The target is a DUF1878 domain-containing protein from Bacillaceae.

Target sequence: MDLVKEVTLLKYRFELMKRMIQSDEYPFFMFVIDHEFEEEQVNALLKVLFTFNDRLTDGKVSIFAQSDHLFSQFNLPLDVLYSSEEPDLNEFKRYITKIFYQEFKLEYLLLSLKKQHIFVNVCDYLLEQL

Starting minibinder: DEIKELLEKMREVVEELDKMVESGDQDEEKVKELEEIFQKTLKRFIKALKKSGDEDFYEYLFIASLYQDVFMFKLKEFFIKLEEKEEEEED

Backbone model:
Amino acid sequence: MDLVKEVTLLKYRFELMKRMIQSDEYPFFMFVIDHEFEEEQVNALLKVLFTFNDRLTDGKVSIFAQSDHLFSQFNLPLDVLYSSEEPDLNEFKRYITKIFYQEFKLEYLLLSLKKQHIFVNVCDYLLEQL
Amino acid sequence: DEIKELLEKMREVVEELDKMVESGDQDEEKVKELEEIFQKTLKRFIKALKKSGDEDFYEYLFIASLYQDVFMFKLKEFFIKLEEKEEEEED
């Protein structure tokens, strides 16, 4: 069995499936696929958005602070992320550069999330500062 | 909104367990009650989410998964601390 042939066939079949999907329903998932984001990068991004949502809505984030391997994996500052301080775009940009090595426009990432109804209030808050 | 209420309930249960672990509360019966409440709430949440066709499906599922991960972590921490205290009392 030729591993290279198997991977090449899988890639071709995946590309066919992509063409069959109506990306206007899942623009964030298509953004993830197109930019080859890794699962841990997506989870870190979504968790950052979750903490921003809590901080913007005066939520309680303390239950997540004691052990966070995902944020630690990307060397993200737990003391800031789990604080009560109002987040902003500059803070978000710093995390994006630590999570992702892929190149993309931040506006398009945030729009893809918003269009897929993922943390829309946080996405709007950040988009307004761009 | 039933889905948001169920998410809030899951968060409240996690917070209650966290308070027990941080305070060193050894009430094992209460912890088992919290686990039952969490599992029942999660089951209702999944059923409600699937039935609703809610556009926020992925966001809510992600949040629930975070609550489940933290609950399981705190549950393990509780029993580790309980076992440590029982060993100290035997000495």
């Amino acid at each position: 069995m030729d591993l290279v042939k198997e991977v090449t066939l899988l890639k071709y079949r995946f590309e066919l499936m992509k063409r069959m999907i109506q990306s206007d329903e899942y623009p964030f998932f298509m953004f993830v696929i197109d930019h080859e984001f890794e699962e841990e990068q997506v989870n870190a991004l979504l968790k950052v958005l979750f903490t921003f949502n809590d901080r913007l809505t005066d939520g309680k984030v303390s239950i997540f602070a004691q052990s966070d391997h995902l944020f630690s994996q990307f060397n993200l500052p737990l003391d800031v992320l789990y604080s009560s301080e109002e987040p902003d775009l500059n803070e978000f940009k710093r995390y994006i550069t630590k999570i992702f090595y892929q190149e993309f426009k931040l506006e398009y990432l945030l729009l893809s999330l918003k269009k897929q109804h993922i943390f829309v209030n946080v996405c709007d808050y950040l988009l307004e500062q761009l | 909104d039933e889905i948001k209420e169920l998410l809030e309930k899951m968060r409240e249960v996690v917070e209650e367990l966290d308070k027990m672990v941080e305070s060193g509360d050894q009430d094992e019966e209460k912890v088992k009650e919290l686990e039952e409440i969490f599992q029942k709430t999660l089951k209702r949440f999944i059923k409600a989410l699937k039935k609703s066709g809610d556009e926020d499906f992925y966001e809510y599922l992600f949040i629930a998964s975070l609550y489940q991960d933290v609950f399981m972590f705190k549950l393990k921490e509780f029993f580790i601390k309980l076992e440590e205290k029982e060993e100290e009392e035997e000495d």

All structures and binding effects described here were computed, and none was measured.

The first design combined F62L, L66F and K74L. Binder Phe62 had rested against target Leu46, Lys47 and Phe119, Leu66 against target Lys47, Phe50 and Phe64, and Lys74 had hydrogen-bonded to target Gln66. The set was predicted to weaken binding greatly. No reliable bound arrangement emerged, so the responsible mutation could not be identified, and the starting design remained the current lead.

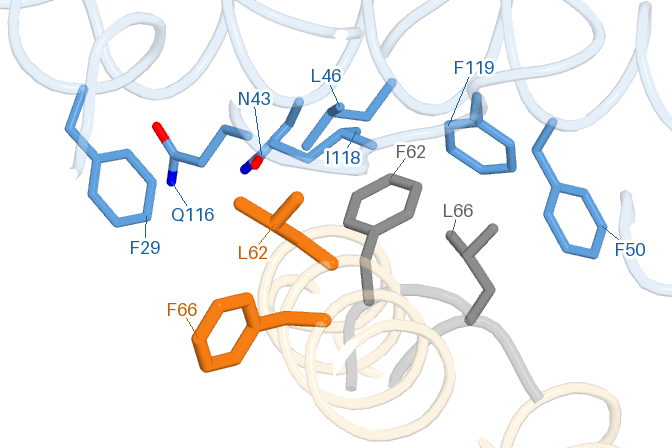
F62L and L66F near target Leu46, Phe50 and Phe119, with old side chains gray, new ones orange and target residues blue. Here and below, any dashes link polar atoms that lie close in one sampled model; only those that persist from model to model count as bonds in the text.

Next came E22L, E55I and E59D, replacing binder glutamates that hydrogen-bonded to target Gln66, His117 and the Phe119 backbone, respectively. These were predicted to be very harmful, and the binder's placement became uncertain. Leucine and isoleucine side chains cannot make those bonds, and aspartate may be too short to reach.

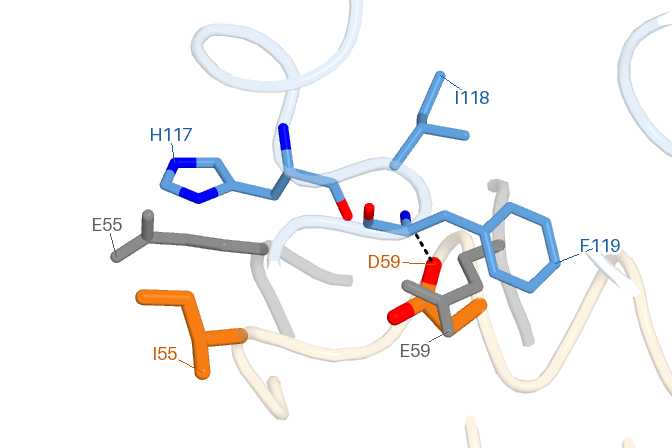
E59D and E55I beside target His117, Ile118 and Phe119.

R11E and K74Q altered two basic binder residues. Arg11 had formed a salt bridge with target Asp54 and a hydrogen bond to the target's Lys60 backbone, while Lys74 bonded to target Gln66. Predicted binding weakened sharply, with no dependable pose. Putting a negative charge opposite Asp54 plausibly turned attraction into repulsion.

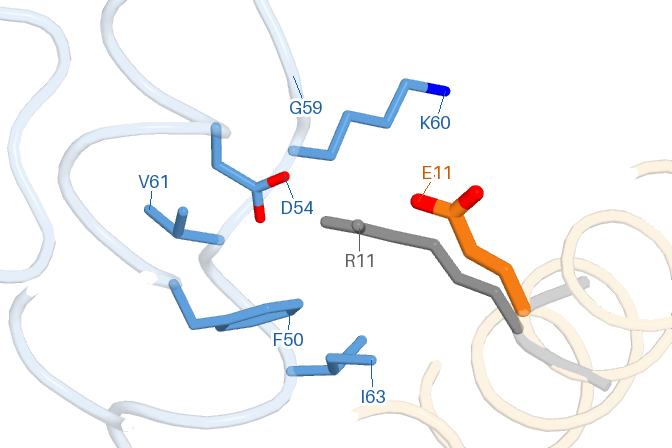
R11E near target Asp54 and Lys60, overlaid on the starting pose.

With E22I, D56S and E59P, the binder gave up Glu22 and Glu59, bonded to target Gln66 and Phe119, and Asp56, which only grazed target His117. The combination was predicted to do serious harm. Its position on the target was unresolved, but proline cannot supply glutamate's hydrogen bond and may also have distorted the third helix.

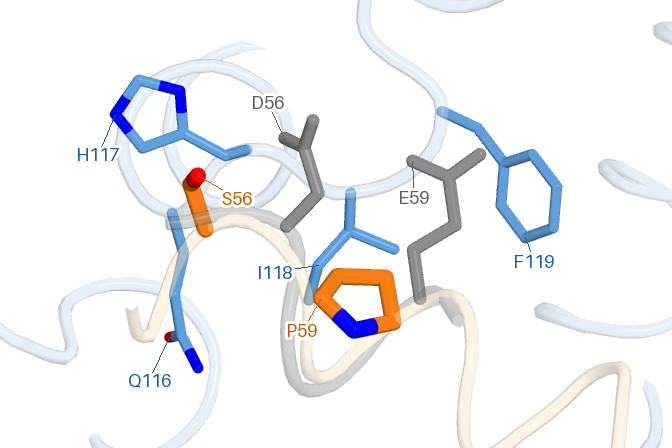
E59P and D56S near target His117 and Phe119, overlaid on the starting pose.

Another design carried R11K, Y58L and I63F. Besides the Arg11 salt bridge, it involved binder Tyr58, lying against target Phe29, Leu46 and Ile118, and binder Ile63, against target Phe50 and Phe119. Much weaker binding was predicted, without a trustworthy complex. Although these mutations look conservative, lysine lacks arginine's broad bonding group, leucine covers less than tyrosine, and phenylalanine needs more room than isoleucine.

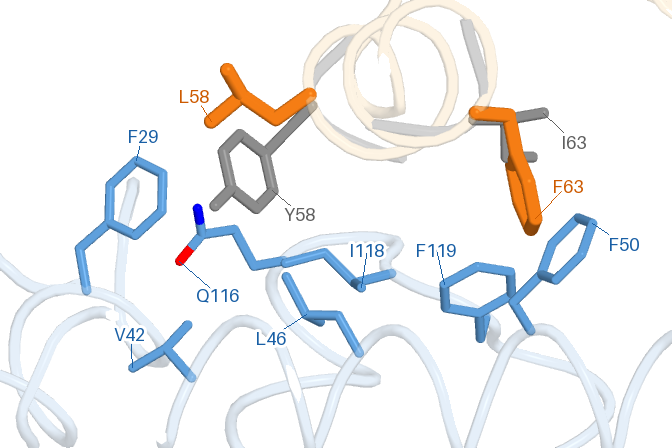
Y58L and I63F among target Phe29, Leu46, Phe50 and Phe119, overlaid on the starting pose.

D18H, D56R and V70A followed. Binder Asp18 had brushed target Ile63 and Gln66, Asp56 had brushed target His117, and Val70 had touched target Phe64. Together they were predicted to strengthen binding, and all three passed into the current lead. His18 now sat against target Ile63, Ala70 still reached Phe64, and Arg56 stayed peripheral, though binder Phe62 lost target Phe119. Histidine probably suits a nonpolar neighbor better than aspartate does, but its contribution was not isolated.

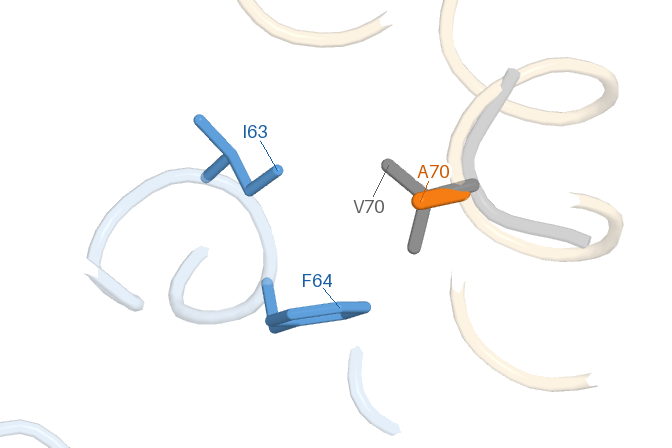
V70A beside target Ile63 and Phe64.

On that background, E15L and F62E changed binder Glu15, now scarcely touching target Ile63, and Phe62, which met target Asn43, Leu46 and Lys47. The pair was predicted to be severely harmful. No convincing pose was found, perhaps because a carboxylate beside Leu46 sheds water at a cost that nearby Lys47 cannot repay.

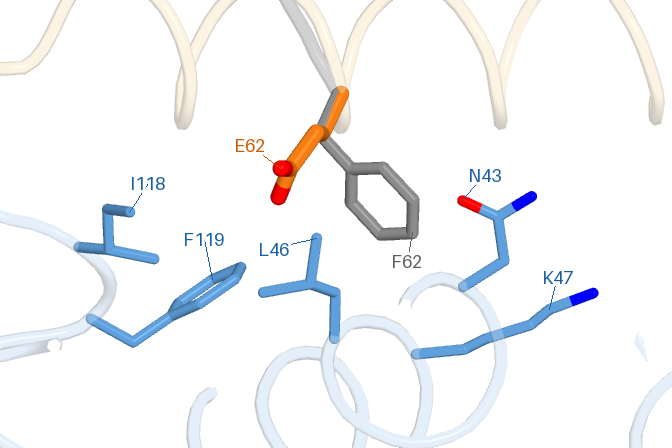
F62E near target Asn43, Leu46 and Lys47, overlaid on the current lead's pose.

E22L, F62M and K74H paired a change at the same ring with changes to binder Glu22 and Lys74, both by now only loosely near target Gln66. This design was predicted to weaken binding. Leu22 found no lasting partner, Met62 kept only target Leu46, and binder Tyr67 traded target Phe64 for Ile63. His74 gained a hydrogen bond to the target's Ile63 backbone, apparently too little to offset the thinner packing.

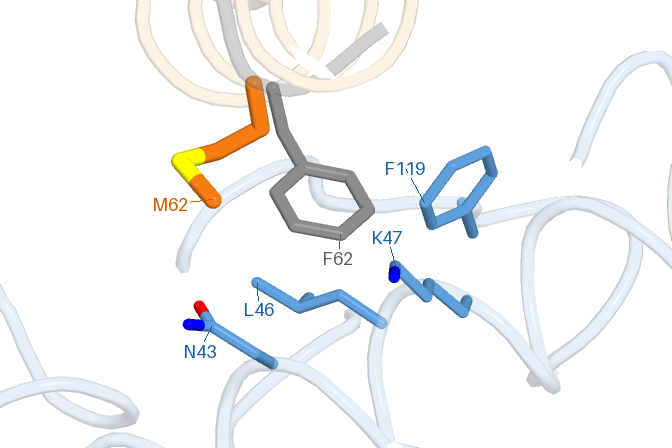
F62M beside target Asn43, Leu46, Lys47 and Phe119.

E59V, I63Y and L66V involved three binder residues along the third helix: Glu59 and Ile63 at target Phe119, and Ile63 and Leu66 at target Phe50. Binding was predicted to weaken drastically, and no clear docking arrangement remained. Losing the glutamate's hydrogen bond or crowding a tyrosine between the target's rings could each have contributed.

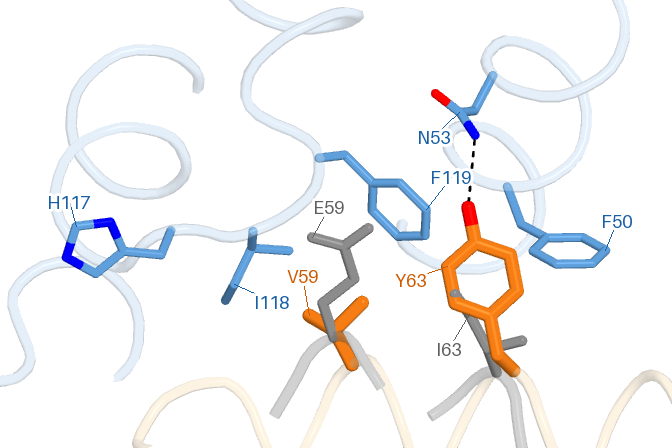
I63Y and E59V near target Phe50, His117 and Phe119.

Then came E55Q, Y58E and F62W. Binder Glu55 had bonded to target His117, Tyr58 had covered target Phe29, Leu46 and Ile118, and Phe62 had spanned target Asn43, Leu46 and Lys47. The trio was predicted to be harmful. Gln55 preserved the bond, and Trp62 hydrogen-bonded to Asn43 while also reaching target Phe50 and Phe119, but Glu58 lost Leu46. A charge in that hydrophobic patch may have outweighed tryptophan's extra contacts.

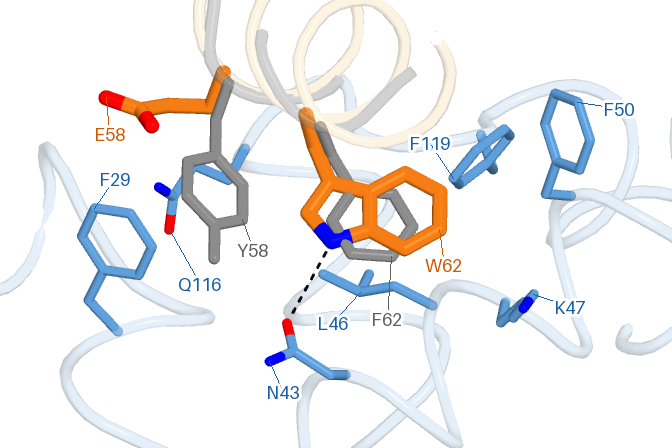
F62W and Y58E among target Phe29, Asn43, Leu46 and Phe119.

R56N and E59V replaced binder Arg56, on the fringe of target His117, and Glu59, bonded to the target's Phe119 backbone. A large weakening of binding was predicted. Asn56 was equally peripheral, and Val59 still touched Phe119 but made no hydrogen bond. That missing bond is the likeliest cause, although the change in charge at position 56 could also matter.

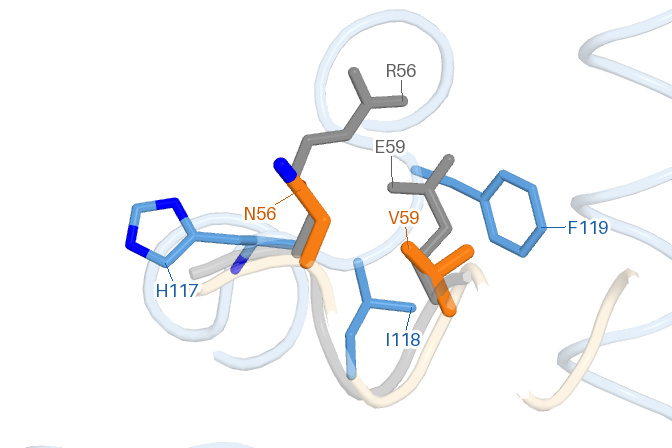
E59V and R56N beside target His117, Ile118 and Phe119.

F62M and L66M put methionines in place of binder Phe62, at target Asn43, Leu46 and Lys47, and Leu66, at target Lys47 and Phe50. They were predicted to weaken binding. Met66 kept leucine's partners, whereas Met62 touched only Leu46 and Phe119. Elsewhere, binder Val14 gained target Phe64 and binder Phe73 lost target Ser67. Two flexible chains may have paid more to become ordered at the interface.

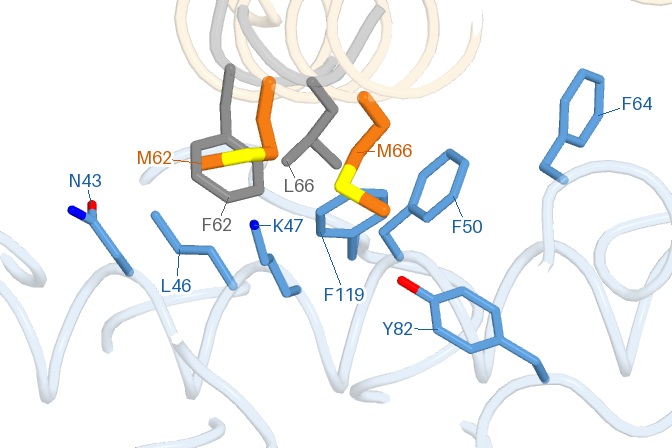
F62M and L66M near target Leu46, Lys47, Phe50 and Phe119.

The same two binder residues were changed by F62V and L66F. This pair was predicted to be harmless, with no real gain, so the current lead stayed. Val62 held only target Leu46, while Phe66 reached Leu46 as well as Lys47 and Phe50, and binder Val14 again met target Phe64. A ring one helical turn away probably made up for the one removed. The similar swap in the first design had fared far worse, however, so any such compensation seems to depend on context.

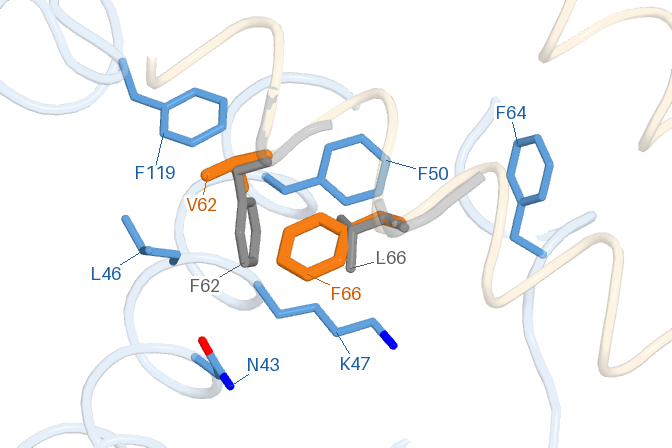
L66F and F62V near target Leu46, Lys47 and Phe50.

E55P and K74L changed binder Glu55, the loop residue hydrogen-bonded to target His117, and Lys74, which skimmed target Ile63 and Gln66. The mutations were predicted to be helpful, and both joined the current lead. Pro55 stayed against His117 without the bond, and Leu74 hardly reached Gln66. The contacts do not explain the gain, though proline may have stiffened the loop leading into the third helix.

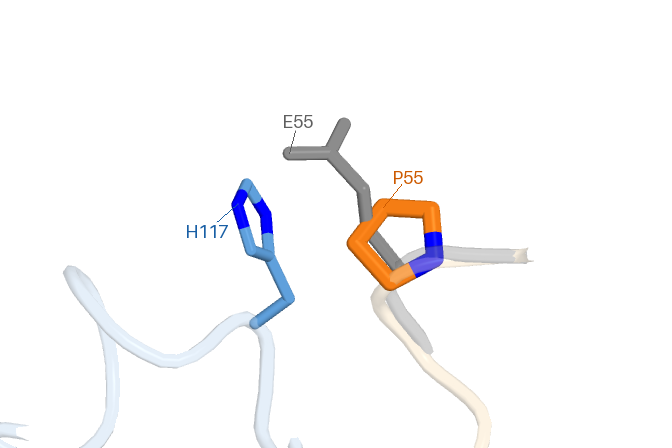
E55P beside target His117.

Next, E59A, F62A and L74M altered binder Glu59 at target Phe119, Phe62 at target Asn43, Leu46 and Lys47, and the marginal Leu74. They were predicted to weaken binding severely, leaving the complex poorly defined. The alanines presumably removed a polar anchor and a broad nonpolar surface at once.

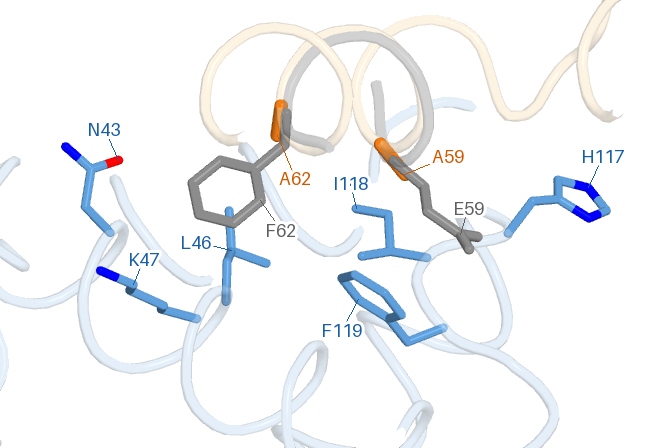
E59A and F62A near target Leu46, Lys47 and Phe119, overlaid on the current lead's pose.

In the design with E8A, E59M and I63W, binder Glu8 had only a glancing contact with target Lys60, Glu59 bonded to target Phe119, and Ile63 touched target Phe50 and Phe119. Great harm to binding was predicted, and the binder could not be placed with confidence. Methionine has roughly glutamate's reach without its carboxylate, and tryptophan may have been too bulky.

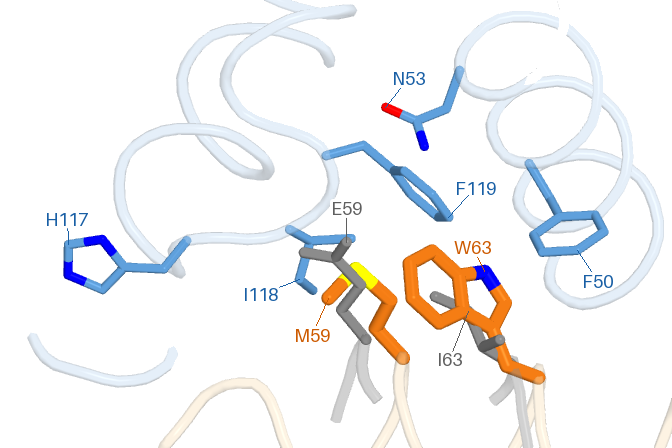
E59M and I63W near target Phe50, His117 and Phe119.

K30R, L66V and D91N involved just one binder residue with steady target contacts, Leu66, at target Lys47 and Phe50. This set was predicted to strengthen binding and became the current lead. Val66 kept Phe50 and exchanged Lys47 for Phe64, which binder Arg11 now touched too. Arg30 and Asn91 made no persistent contact. The compact valine may have let the binder settle against both rings, though the other mutations could have acted indirectly. Its success here suggests that the earlier design containing L66V suffered mainly from E59V or I63Y.

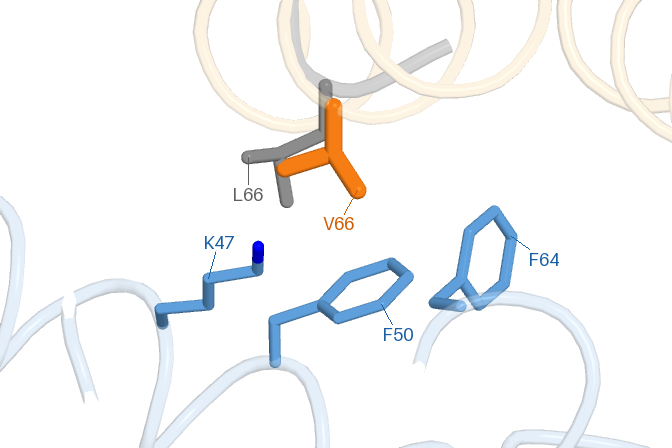
L66V beside target Lys47, Phe50 and Phe64.

V66M, A70T and F73L changed binder Val66 at target Phe50 and Phe64, Ala70 at target Phe64, and Phe73 at target Gln66 and Ser67. They were predicted to be harmful. Met66 swapped Phe64 for Lys47, Thr70 still touched Phe64, and Leu73 lost steady contact with the target. Reduced coverage at this end of the helix probably explains the decline.

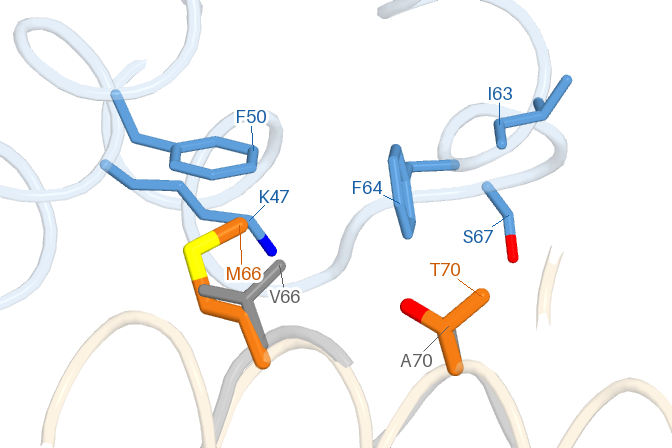
V66M and A70T near target Lys47, Phe50 and Phe64.

The best design overall therefore carried D18H, K30R, E55P, D56R, L66V, V70A, K74L and D91N. It had a confidently modelled interface and was predicted to bind far better than the starting design.

Final sequence: DEIKELLEKMREVVEELHKMVESGDQDEERVKELEEIFQKTLKRFIKALKKSGDPRFYEYLFIASVYQDAFMFLLKEFFIKLEEKEEEEEN

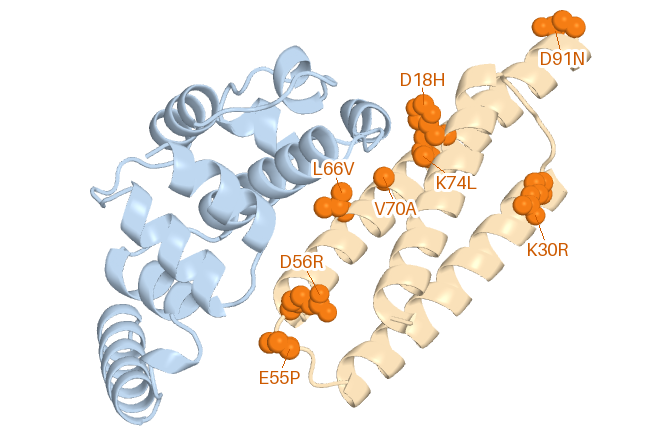
The final complex, with the target pale blue, the binder pale orange and side chains that differ from the start as orange spheres.

For this target, the predictions favor a largely hydrophobic binder helix with two polar anchors. One is binder Glu59, hydrogen-bonded to the target's Phe119 backbone, and the other is Arg11, paired with target Asp54. Every design replacing either fared far worse, although always alongside other mutations.

On the nonpolar face, they favor binder Tyr58 against target Phe29, Leu46 and Ile118, and Phe62 against target Leu46, Lys47 and Phe119. Shrinking Phe62 was tolerated only with a ring added at position 66. Around target Phe50 and Phe64, the preferred set is compact Ile63, Val66 and Ala70 with aromatic Tyr67. At the edges, the best design placed His18 against target Ile63, Pro55 against target His117, Phe57 against target Tyr26, and Phe73 against target Gln66 and Ser67.

The predictions argue against negative charges at binder positions 11, 58 and 62, aromatic rings at 63, methionine at 62 or 66, and even a conservative replacement for Glu59.